# Editing a minibinder against a HicB-like antitoxin domain

The target is a Lactobacillaceae protein containing a HicB-like antitoxin domain. Its binding site spans strands, loops and helices, with both acidic and hydrophobic patches. The structures and binding effects described here are all computed, not measured.

Target sequence: MKKNILMYPTIFEEITDESGHYYVVSSPNIPGMHTDGATMQEAVEYAVDAIATMLDGEQYPQPDDPTAWTLQANQQVVYVSVDMDAWQAEKMRMRKLQTVRRTITIPEYLNDQAKALKINVSRVATEALERVLNTAK

Starting binder, 65 residues: DIEKRFKRIIKNNPNVPLPTLYGAVKYLVYKYYPDASDEELEELIEESKEIFKELYEEFLKEKKQ

The predicted pose of the binder on its target:
Amino acid sequence: MKKNILMYPTIFEEITDESGHYYVVSSPNIPGMHTDGATMQEAVEYAVDAIATMLDGEQYPQPDDPTAWTLQANQQVVYVSVDMDAWQAEKMRMRKLQTVRRTITIPEYLNDQAKALKINVSRVATEALERVLNTAK
Amino acid sequence: DIEKRFKRIIKNNPNVPLPTLYGAVKYLVYKYYPDASDEELEELIEESKEIFKELYEEFLKEKKQ
């Protein structure tokens, strides 16, 4: 789908214990999505990230019908909307800020000329890779 | 403290199989180490699963006393 805005029902469980008051989040719809937050707002924000993390690179499940779920007295259904395109764009933006070191081999005459002209080889390599990747499909 | 989060997940999800809870480990590693490279994250996730498994087994032993 070109539009990757998803909505999944989740279960929010309200807990008070020695750690204080908080919300525990899970969903039968998304096995492995388990998080928590100190407030409802924080728990929803964390649920968005947890859902997106679980689904990134995966086939998106169909949303369940939560009226079929059996809830405890301290549980409620909360629908969480996830814009996967926006999430993936932010993840890619953060990756562009990260660098890694790689050793490459280039012809000696190019290395000598780049040095003489004070060319930033890392920047040139980055720009060339970006160009190639933008045209690759 | 990521171990405190692991313990809270285990405590609050006692009937969820361990392999399923590894999804929460992956998410928490990403959250607690936002500046780590992809390679570092993969290593941290595997190390964290081992720690999580130990905590899970300790939790089960305490329940059985």

Initially, the binder's first helix presents R5, R8 and K11 to the target's acidic D17, E18 and D36. Its second helix lies against target P31, G32, H34 and the helix bearing Y46 and T53. In its third helix, D38 pairs with target R95. All edits are to the binder.

## 1. S37→R

For S37→R, predicted binding is about steady. The loop serine has no stable target contact, whereas arginine packs against target R95. This brings like charges together, which may offset the added packing. The edit is not kept.

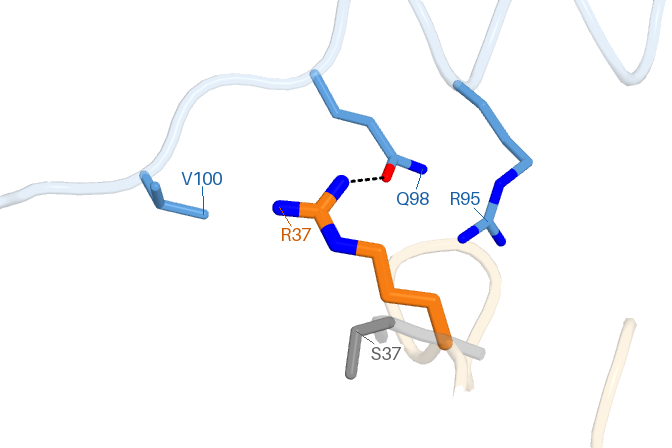
S37→R near target R95, Q98 and V100, with the old side chain gray, the new one orange and target residues blue. Throughout, dashed lines are the polar contacts of just the one model drawn; the discussion ignores those that don't recur across predictions.

## 2. P19→E

If P19→E were made, binding would probably improve. Neither residue contacts the target consistently, so contacts do not explain the gain. Glutamate may favor the start of the second helix, where it sits. This variant becomes the best design so far.

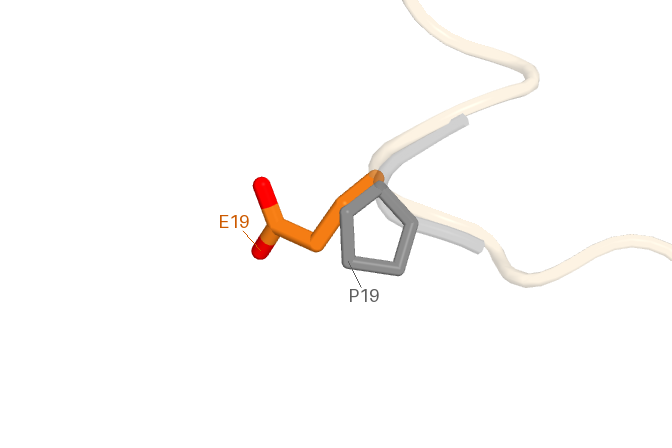
P19→E, with no target residue close enough to draw.

## 3. L21→E

The edit examined here is L21→E, and predicted binding worsens. Leucine, in the second helix, packs against target H34. With glutamate, the complex cannot be modelled reliably, plausibly because a charge replaces hydrophobic cover for the ring. Leucine stays.

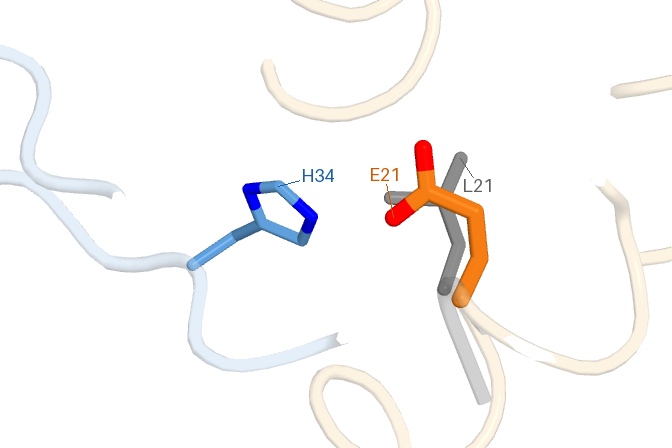
L21→E beside target H34.

## 4. K31→R

For K31→R, computed binding is essentially level. This second-helix lysine packs against target Y46 and hydrogen-bonds to it. Arginine loses the bond but keeps the packing and charge, which apparently suffices. The edit is not adopted here.

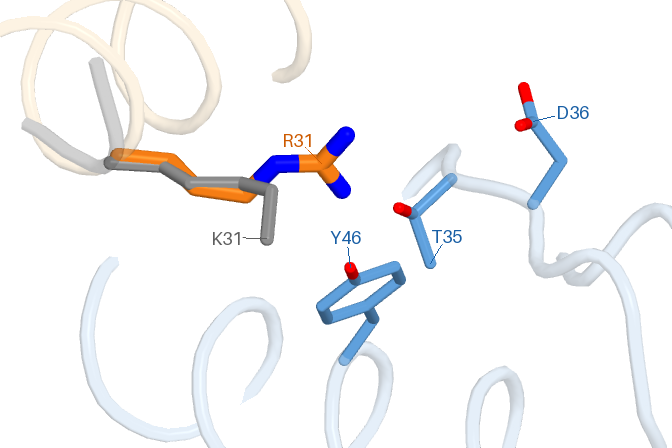
K31→R near target T35, D36 and Y46.

## 5. P34→M

With P34→M, binding would probably be little affected. The loop proline only grazes target M94, while methionine packs against it. The added hydrophobic contact brings no clear benefit, and proline stays.

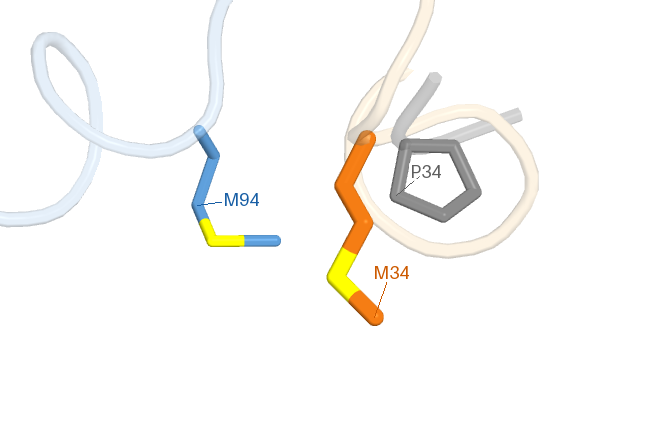
P34→M beside target M94.

## 6. D35→Y

This variant carries D35→Y, and predicted binding improves. The loop aspartate makes a backbone hydrogen bond to target Q98. Tyrosine instead packs against target M94, L97 and Q98, a partly greasy patch that probably suits a larger side chain better than a short acid. The edit is carried forward.

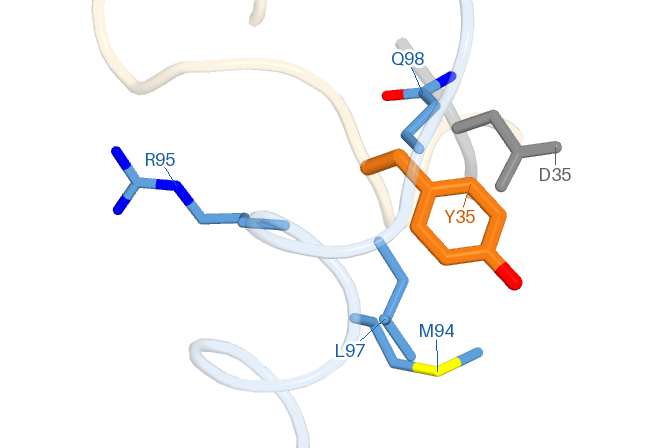
D35→Y among target M94, R95, L97 and Q98.

## 7. N12→A

For N12→A, predicted binding is roughly unchanged. The first-helix asparagine hydrogen-bonds to target Y22 and packs against Y22 and V24; alanine retains only V24. Binder N13 also leaves target H34, but binder R5 gains packing on target D36 and Y46, perhaps compensating. Asparagine stays.

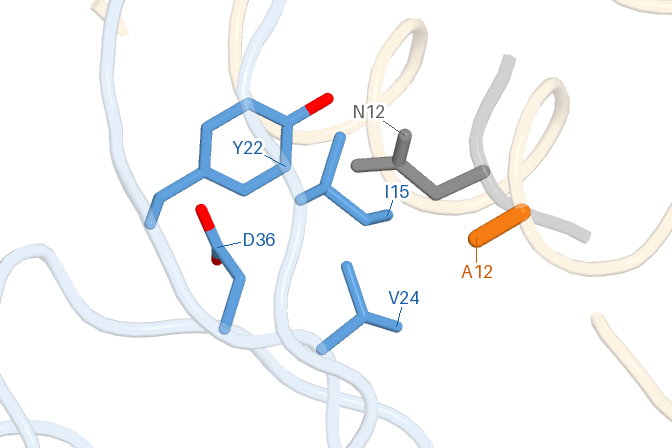
N12→A near target I15, Y22, V24 and D36.

## 8. T20→S

If T20→S were made, binding would probably be compromised. Threonine, in the second helix, packs against target P31, while serine merely brushes target G32 and H34. The missing methyl group likely matters, although the salt bridges from binder R5 to target D36 and binder K11 to target E18 also disappear. The edit is dropped.

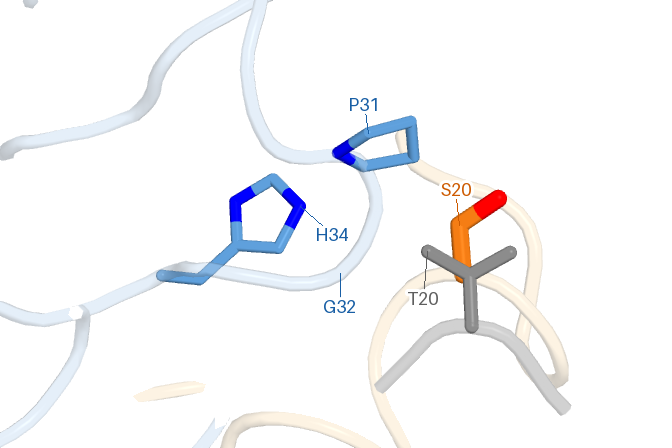
T20→S near target P31, G32 and H34.

## 9. K11→Y/N12→V/S37→Y

The combination K11→Y/N12→V/S37→Y makes predicted binding much worse, and yields no trustworthy model of the complex. It removes the charge with which binder K11 pairs with target D17 and E18, and the amide with which binder N12 bonds to target Y22. Binder S37 has no lasting contact to lose. Lost charge pairing is a plausible cause, but no edit is isolated and none is kept.

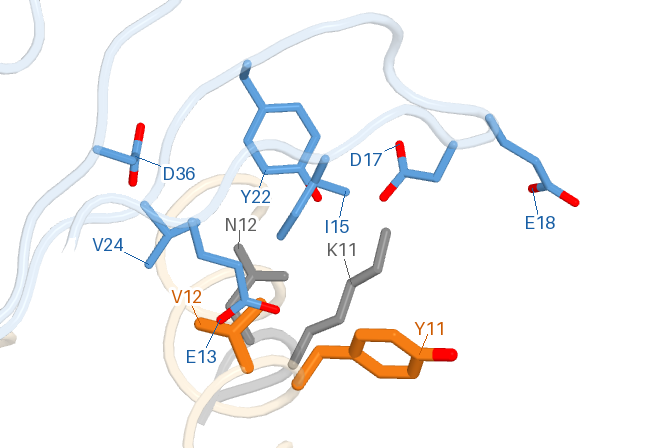
K11→Y/N12→V near target D17, E18, Y22 and V24.

## 10. A36→K

For A36→K, predicted binding is higher. The loop alanine skims target R95, and lysine only skims R95 and Q98, so direct contacts explain little. Elsewhere, binder K26 gains a hydrogen bond to the target's T53 backbone, binder K11 trades its salt bridge with target E18 for a bond to Y22, and binder A24 loses packing on target H34. This becomes the best design so far.

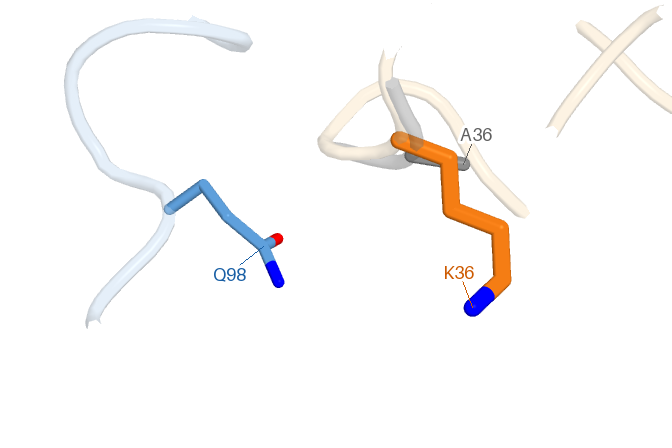
A36→K near target Q98.

## 11. A24→M

With A24→M, binding would probably be severely weakened. The second-helix alanine sits close enough to target G32 for a backbone-to-backbone hydrogen bond. Methionine packs against target M33, H34 and M54, but that bond is lost, as is the one from binder K26 to target T53. The extra bulk probably displaces the helix. Alanine stays.

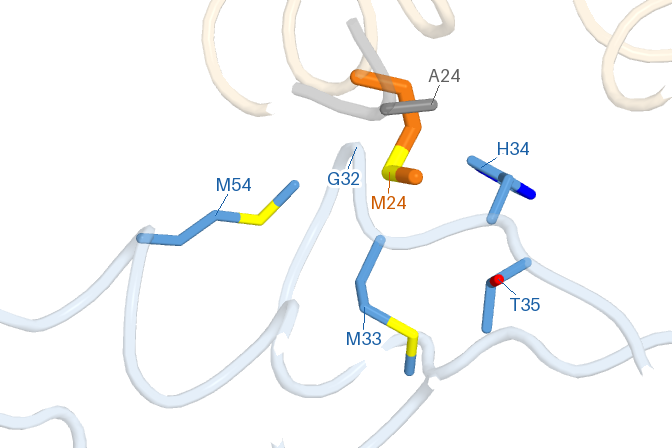
A24→M among target G32, M33, H34 and M54.

## 12. N12→A/V16→T/K26→R

Under N12→A/V16→T/K26→R, predicted binding worsens sharply. Binder residue 12 still packs against target V24. In the following loop, threonine hardly reaches target H34, against which valine packs. In the second helix, arginine loses lysine's hydrogen bond and most of its contact with target T53. N12→A alone was tolerated earlier, so suspicion falls on the other edits, individually or together. All are discarded.

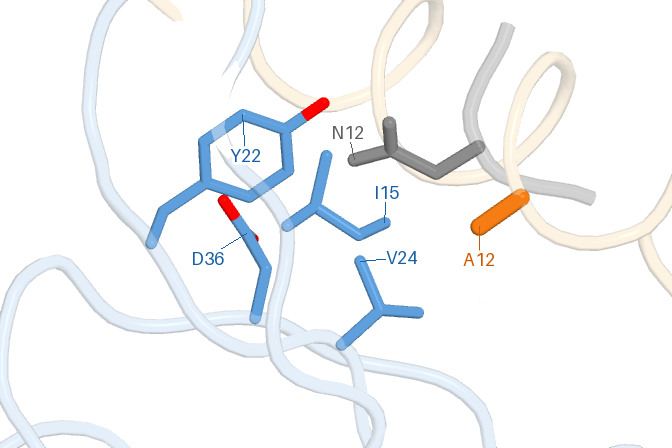
N12→A near target I15, Y22, V24 and D36.

## 13. L21→V

For L21→V, predicted binding is far lower, with no dependable placement of the binder. Valine is hydrophobic, but shorter than leucine and less favorable in helices. Together with the glutamate result, this suggests that packing against target H34 needs leucine's shape as well as its nonpolar character. Leucine stays.

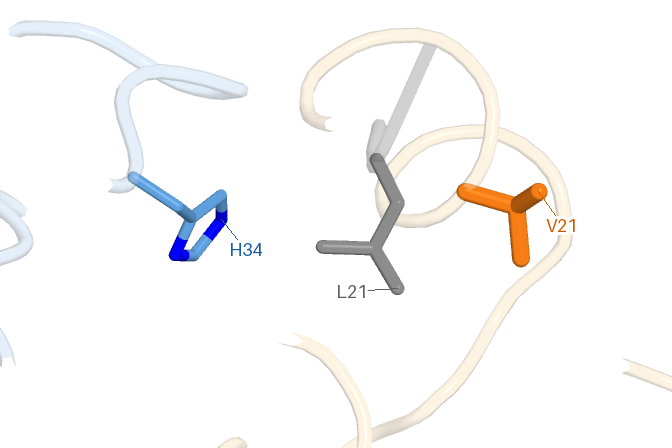
L21→V beside target H34.

## 14. K36→P

If K36→P were made, binding would probably fall steeply. Proline replaces lysine's light touch on target R95 and Q98 with a backbone hydrogen bond to R95. However, binder K26 and Y27 lose their bonds to target T53 and T35, respectively. Proline may constrain the loop and shift the adjoining helix. Lysine stays.

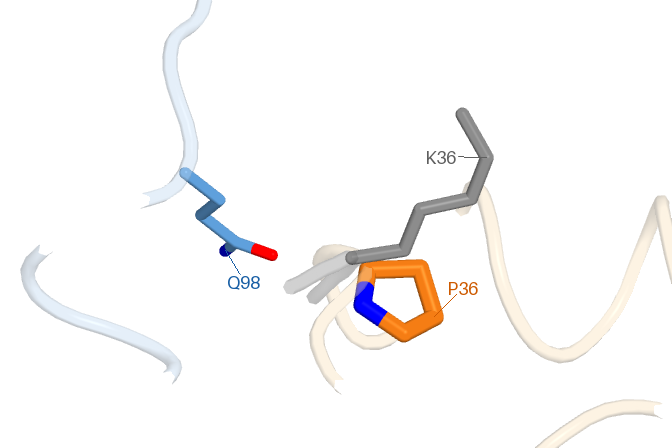
K36→P near target Q98.

## 15. Y35→K

The edit here is Y35→K, and predicted binding holds. Tyrosine now only brushes target M94, R95 and Q98, while lysine packs against L97 and Q98. Both outdo or match a design that improved on aspartate, suggesting that reach or the absence of negative charge matters more than aromaticity. Tyrosine stays.

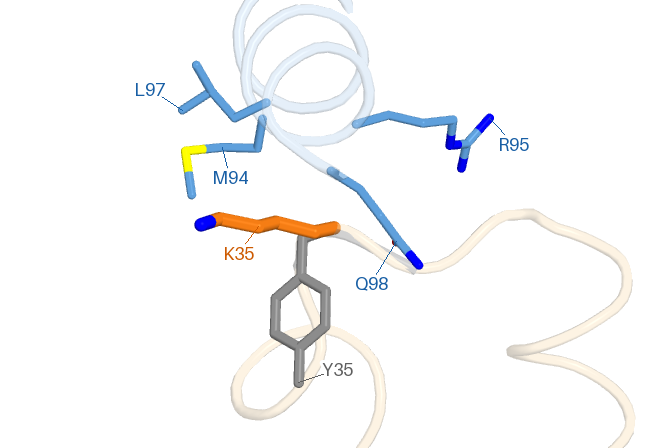
Y35→K among target M94, R95, L97 and Q98.

## 16. R5→H/Y27→N/K31→R

For R5→H/Y27→N/K31→R, predicted binding is much higher. In the first helix, histidine replaces arginine's salt bridge to target D36 with a hydrogen bond and packing. In the second, Y27 bonds to target T35 and packs against T35, D49, A50 and T53; the smaller asparagine keeps A50 and bonds to the target's H34 backbone. Binder R31 retains packing on target Y46 and adds a salt bridge to D36 and hydrogen bonds to T35 and the D36 backbone. Binder R8 also gains bonds to target S19.

K31→R alone was neutral in an earlier design, so the edits may cooperate, perhaps by freeing room for R31 to reach target D36. None can be credited individually, and all are kept.

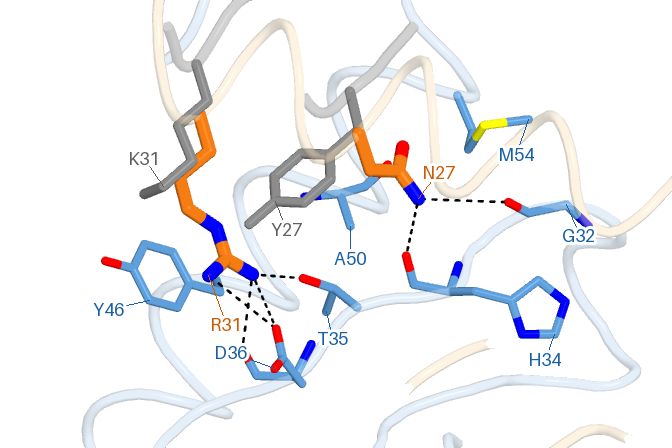
Y27→N/K31→R among target H34, T35, D36, Y46 and A50.

## 17. R8→V/K11→Y/A24→H

With R8→V/K11→Y/A24→H, binding would probably be greatly impaired, and the binder's position becomes uncertain. The edits remove the charges that binder R8 and K11 offer target D36, D17 and E18, along with R8's bonds to target S19. They also put a ring where binder A24 fits against target H34. Lost charge pairing and crowding could both contribute. None is kept.

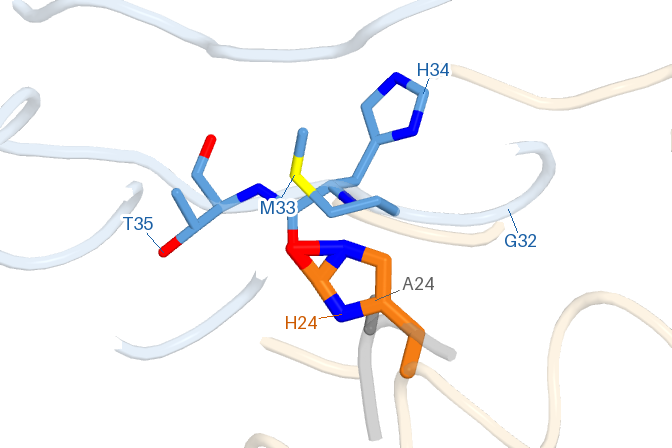
A24→H near target G32, M33, H34 and T35.

## What the target favors

The best design overall is variant 16, carrying R5→H/P19→E/Y27→N/K31→R/D35→Y/A36→K. It is predicted to bind much better than the starting binder, with a confidently modelled interface.

Final sequence: DIEKHFKRIIKNNPNVPLETLYGAVKNLVYRYYPYKSDEELEELIEESKEIFKELYEEFLKEKKQ

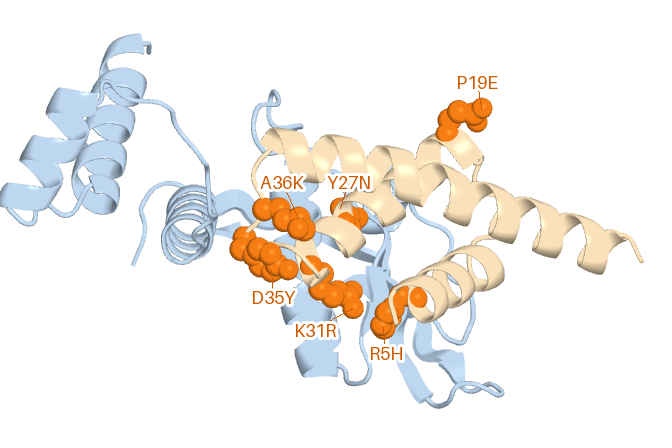
The final complex, with the target pale blue, the binder pale orange and side chains that differ from the start as orange spheres.

The predictions favor a snug fit around target P31 through H34: leucine at binder position 21, threonine at 20, a small residue at 24 and probably valine at 16. They favor positive R8 and K11 facing the target's acidic residues, and K26 against target T53, although these were only changed in combinations. Binder H5, N27 and R31 are favored together as a polar network along target H34, T35 and D36.

At the edge, binder position 35 accepts tyrosine or lysine near target Q98, while glutamate at 19 and lysine at 36 help for less evident reasons. Extra packing from binder positions 34 and 37 brings no clear gain. The predictions argue against shortening or charging L21, trimming T20, enlarging A24, placing proline at 36, or stripping the first helix of the charges at 8 and 11.